# A minibinder against phosphoenolpyruvate–glycerone phosphotransferase

The target is phosphoenolpyruvate–glycerone phosphotransferase from Eubacteriales, possibly a single domain of it: MMKITGKIYAEYLAEAYQYIHDKGDYITELDSATGDGDHWSNMDMGFHRLAEMKFELADMPMDQLLKKVGMTMMSVIGGSSGVLYGGAYIAASKVVAGKNELSLAELCDVLNAMLTDIQERGKAKPGMKTMIDALAPAVERFKLGLVNKENIESIFSEIKQVAADGAEATKGMEAVKGRASYQKNKGVGHLDPGAVTMSYQIGVLCDVISKEIKAE

The starting design is a 63-residue minibinder: SEKLKELLRKAPKVFYDKIENDEEIEIYINLKANLAQEEGDDVLVPKSYTEEEIEEIIKRFEQ

All the structures and outcomes here are computed predictions, and none comes from an experiment.

The site is mostly helical. At one end, binder Tyr16 from the first helix and Ile25, Tyr28 and Ile29 from the second cover a nonpolar patch formed by target Met71, Met74 and Ile90. The second helix continues past target Val83 into a loop, Asp41 to Val45, which lies along target Ser80, Arg121 and Lys123. Each step modifies the best design so far.

## The loop and the helix leading into it

Step 1 combines Asp22Thr and Asp42Asn, and predicted binding is greatly reduced. Binder Asp22 only grazes target Lys94, whereas Asp42 hydrogen-bonds to target Tyr182 and the backbone of Gly178. Both substitutions remove negative charge near a rather basic surface, which may be the cost. The variant cannot be placed reliably, however, so neither can be singled out.

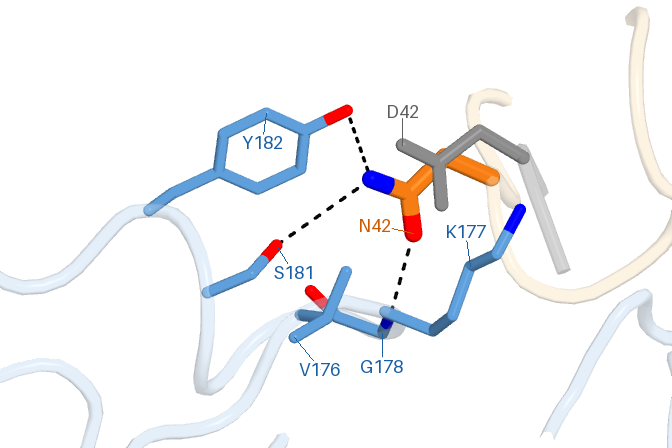
Asp42Asn near target Lys177, Gly178 and Tyr182, with the old side chain gray, the new one orange and target residues blue. In every panel, a dashed line is a polar contact in that particular model; the text goes by what most predictions agree on, which may be fewer bonds.

In step 2, Leu44Asp comes out ahead in the prediction and is carried forward. The loop leucine rests against target Ser80, Val83, Leu84 and Arg121. Aspartate keeps only Arg121, but adds a main-chain hydrogen bond to it. Meanwhile, binder Asp42 gains salt bridges to target Lys123 and Lys177, although binder Glu26 loses its bridge to Arg121. The loop seems to trade nonpolar contact for a better polar fit.

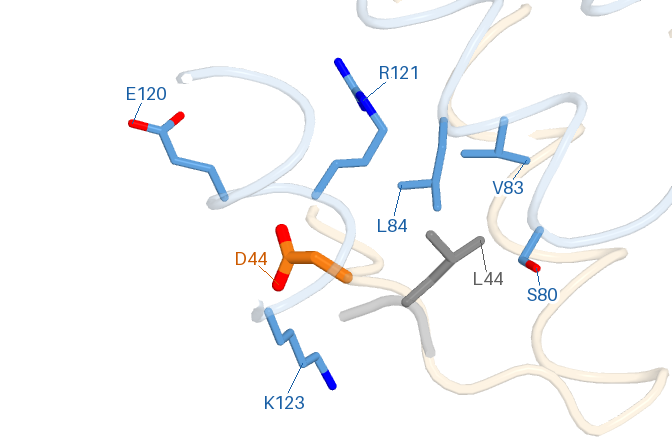
Leu44Asp among target Ser80, Val83, Leu84 and Arg121.

Step 3 pairs Tyr28Phe with Val43Tyr and falls far behind in the prediction. On the helix, Phe28 still meets target Met71 and Met74 but lets go of Ser75. In the loop, Val43 lies against target Ser80, whereas Tyr43 reaches Val83, Leu84 and Arg121. Binder Asp42 loses its new salt bridges, suggesting that the larger side chain displaces the loop, though this pair cannot establish that.

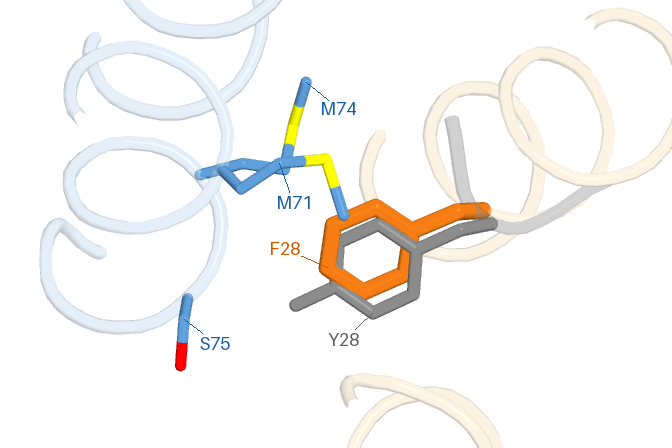
Tyr28Phe beside target Met71, Met74 and Ser75.

Step 4 introduces Ala33Leu and Asp44Lys, and predicted binding is improved. On the helix, Ala33 hardly reaches target Val83, while leucine is long enough to sit against it. Lys44 preserves the main-chain bond to target Arg121, lies along Glu120, Arg121 and Lys123, and forms a salt bridge with Glu120. Lysine plausibly suits this basic neighbourhood because it can reach the acid within it. Either substitution could contribute, and both are carried forward.

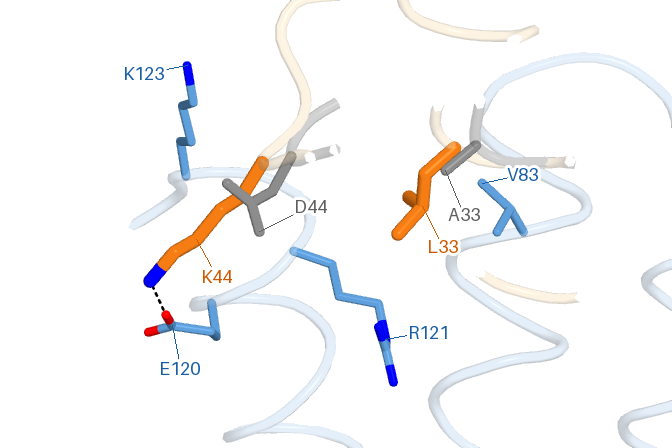
Ala33Leu and Asp44Lys with target Val83, Glu120, Arg121 and Lys123.

## Around target Ser80 and Arg121

Step 5 applies Tyr28Phe and Val43Tyr to this new background, and predicted binding drops sharply. Phe28 retains the tyrosine's methionine contacts. Val43 now only brushes the target, whereas Tyr43 hydrogen-bonds to Ser80 and touches Gly122. Its neighbours give ground: binder Asp41 no longer nestles against target Ser80, nor Lys44 against Glu120.

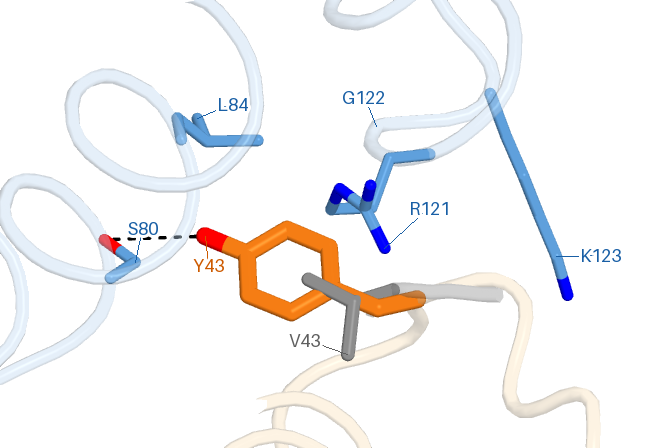
Val43Tyr beside target Ser80, Arg121 and Gly122.

Step 6 makes Val43Tyr alone, and it too comes out far behind in the prediction. The tyrosine hydrogen-bonds to target Ser80 and spreads over Leu84, Arg121 and Gly122, yet binder Asp41 and Lys44 lose the same packing as before. This substitution is therefore enough to cause a large loss, probably because the ring makes its contacts at the expense of the surrounding loop.

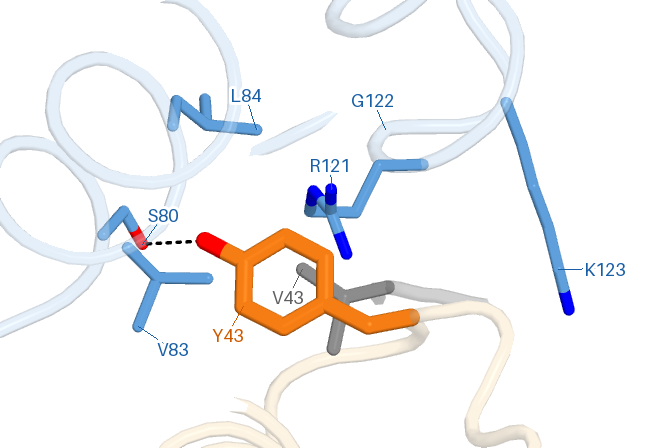
Val43Tyr among target Ser80, Leu84, Arg121 and Gly122.

With Val45Trp in step 7, predicted binding is much reduced. The loop valine has no persistent partner in the best design so far, and tryptophan finds one in target Arg121. Farther off, binder Asp22 loses its salt bridge to target Lys67, and Ile25 comes away from Lys67 and Met71. Accommodating the indole may tip the binder and lift the far end of its helix.

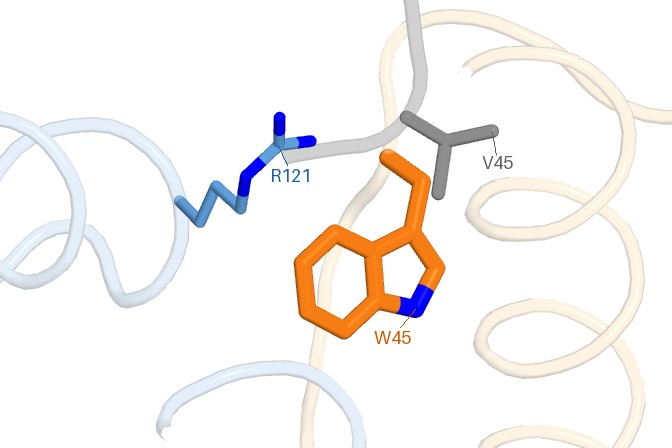
Val45Trp next to target Arg121.

Step 8 joins Tyr28Phe to Val45Trp, and the pair lands far behind in the prediction. No dependable complex emerges, so we cannot tell whether Phe28 stays on the target methionines. Since the tryptophan is costly alone, this says little about the hydroxyl of Tyr28.

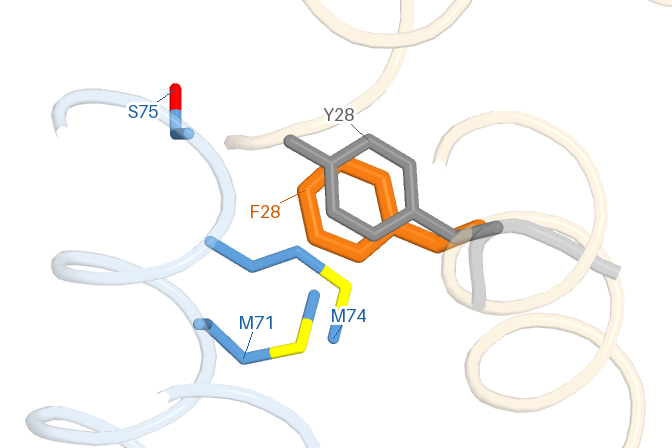
Tyr28Phe with target Met71, Met74 and Ser75.

Step 9, Lys44Asp, strongly reduces predicted binding. Aspartate touches only target Lys123, giving up the Glu120 salt bridge and the main-chain bond to Arg121. Leu33 is still present, so the lysine clearly matters in this design. Aspartate does make that main-chain bond in step 2, alongside Ala33, which suggests that its value depends on how the neighbouring helix seats the loop.

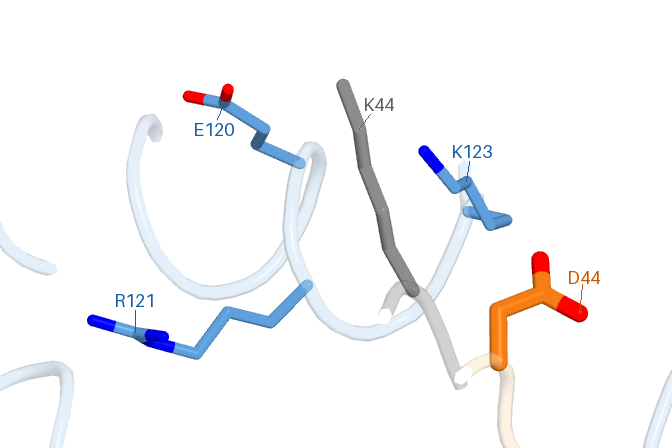
Lys44Asp beside target Glu120, Arg121 and Lys123.

## The methionine patch and the loop

In step 10, Tyr28Met comes out behind in the prediction. The tyrosine ring spans target Met71 and Met74, while methionine reaches only Met74. Binder Tyr16 also loses its hold on Met71, and Ile25 on Lys67. A broad, rigid ring probably covers these flexible target side chains better than another flexible chain can.

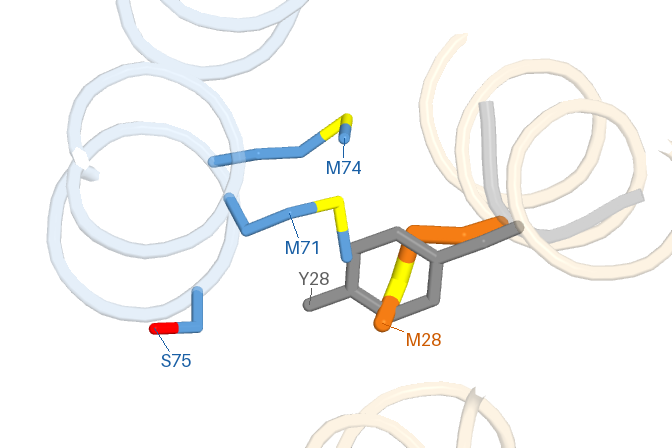
Tyr28Met facing target Met71, Met74 and Ser75.

Step 11 combines Val43Tyr with Lys44Asp, and predicted binding is greatly reduced. Tyr43 again hydrogen-bonds to target Ser80, and Asp44 again keeps only Lys123. Binder Asp41 loses its packing against Ser80, and Asp42 its salt bridge to Lys123. Each substitution is costly alone, and neither rescues the other.

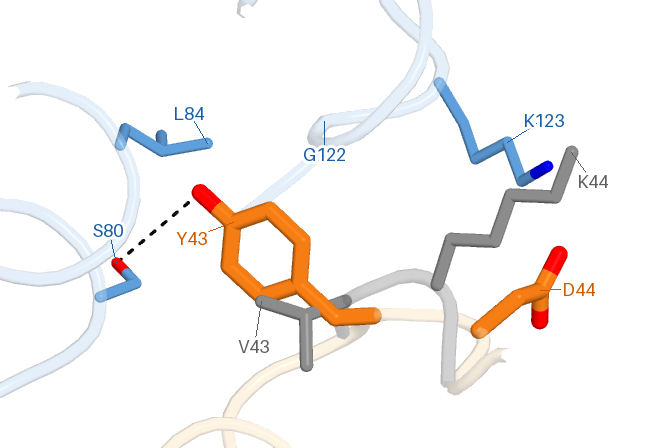
Val43Tyr and Lys44Asp near target Ser80, Leu84, Gly122 and Lys123, with the old binder laid onto the new pose.

## Along the second helix and into the loop

Leu33Tyr, in step 12, leaves predicted binding essentially unchanged. Like leucine, the tyrosine leans on target Val83, and it adds a hydrogen bond to that residue's backbone and a contact with Arg121. Binder Lys32, however, loses Val83. There appears to be room for a ring but no net benefit, and Leu33 stays.

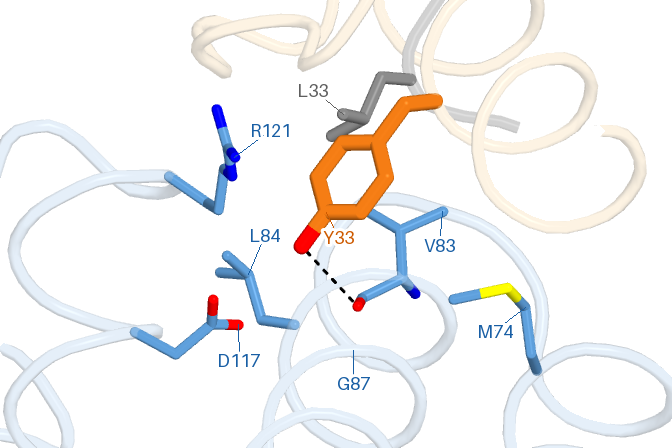
Leu33Tyr among target Met74, Val83, Leu84 and Arg121.

Step 13 brings Ile29Tyr and Asp41Asn, which come out about level in the prediction. Tyr29 keeps the isoleucine's contact with target Met74, exchanges Ile90 for Gly87 and Arg121, and hydrogen-bonds to the arginine. Asn41 touches target Gly79 and Ser80 but lacks the aspartate's hydrogen bond to the Ser80 backbone. The substitutions could each be neutral or could offset one another, and neither is kept.

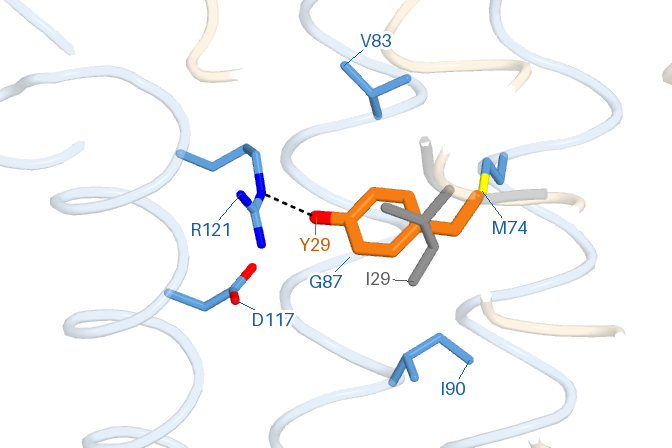
Ile29Tyr with target Met74, Gly87, Ile90 and Arg121.

Step 14 tries Tyr28Arg, and predicted binding falls steeply. The variant has no trustworthy placement from which to read contacts. A reasonable inference is that a charged guanidinium is a poor replacement for an aromatic ring against target Met71 and Met74.

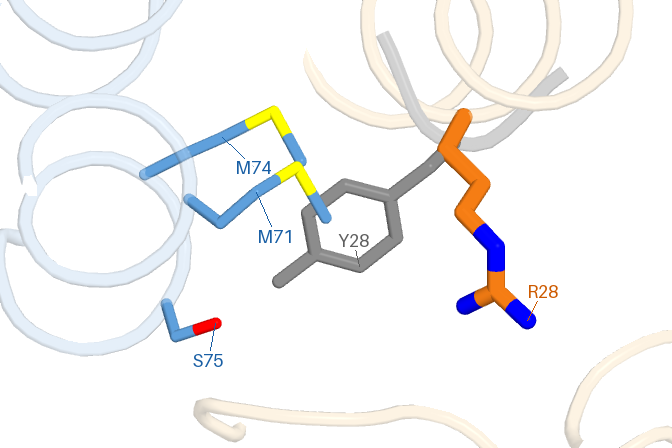
Tyr28Arg beside target Met71, Met74 and Ser75.

In step 15, Glu39Ser and Asp42Glu together come out far behind in the prediction. Binder Glu39, late in the helix, only skims target Gly79, while Asp42 pairs with target Lys123 and Lys177. Glutamate keeps the charge at position 42, so its extra length may spoil the geometry, but serine could also weaken the helix. Without a reliable complex, the cause remains open.

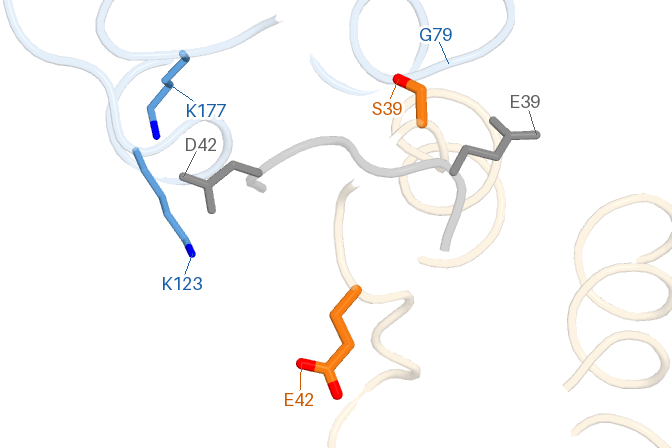
Glu39Ser and Asp42Glu near target Gly79, Lys123 and Lys177, with the variant laid onto the earlier design's pose.

## The whole interface

The best design overall is the one from step 4, which carries Ala33Leu and Leu44Lys relative to the start and comes out ahead of it in the prediction: SEKLKELLRKAPKVFYDKIENDEEIEIYINLKLNLAQEEGDDVKVPKSYTEEEIEEIIKRFEQ

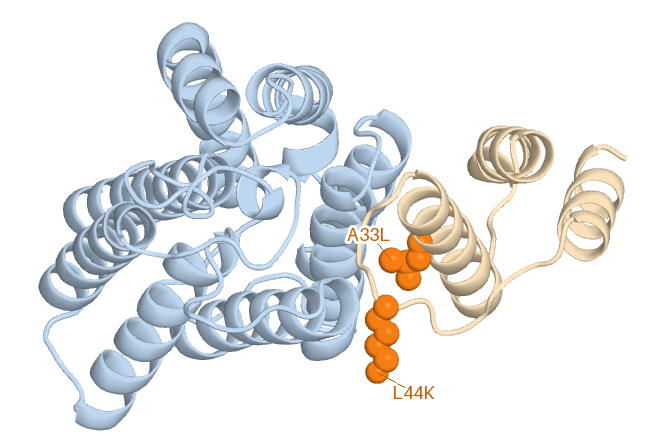
The final complex, with the target pale blue, the binder pale orange and the side chains that differ from the start as orange spheres.

The predictions favor a binder that covers target Met71, Met74 and Ile90 with aromatic and aliphatic side chains, here Tyr16, Ile25, Tyr28 and Ile29. Beside them, binder Asp22 and Glu26 pair with target Lys67 and Lys94. Position 28 does better with tyrosine than with methionine or arginine, and phenylalanine is never tested alone. At position 33, leucine and tyrosine serve about equally well against target Val83.

In the loop, the favored arrangement has Asp41 on target Ser80, Asp42 between target Lys123 and Lys177, and Lys44 reaching target Glu120 while its backbone bonds to Arg121. Aspartate is the safer choice at 42, although its replacements are only tried alongside other substitutions. The predictions argue against returning aspartate to position 44 once Leu33 is present, and against tyrosine at 43 or tryptophan at 45. At those flanking positions the modest valines fare better, apparently because large rings gain contacts of their own while loosening others.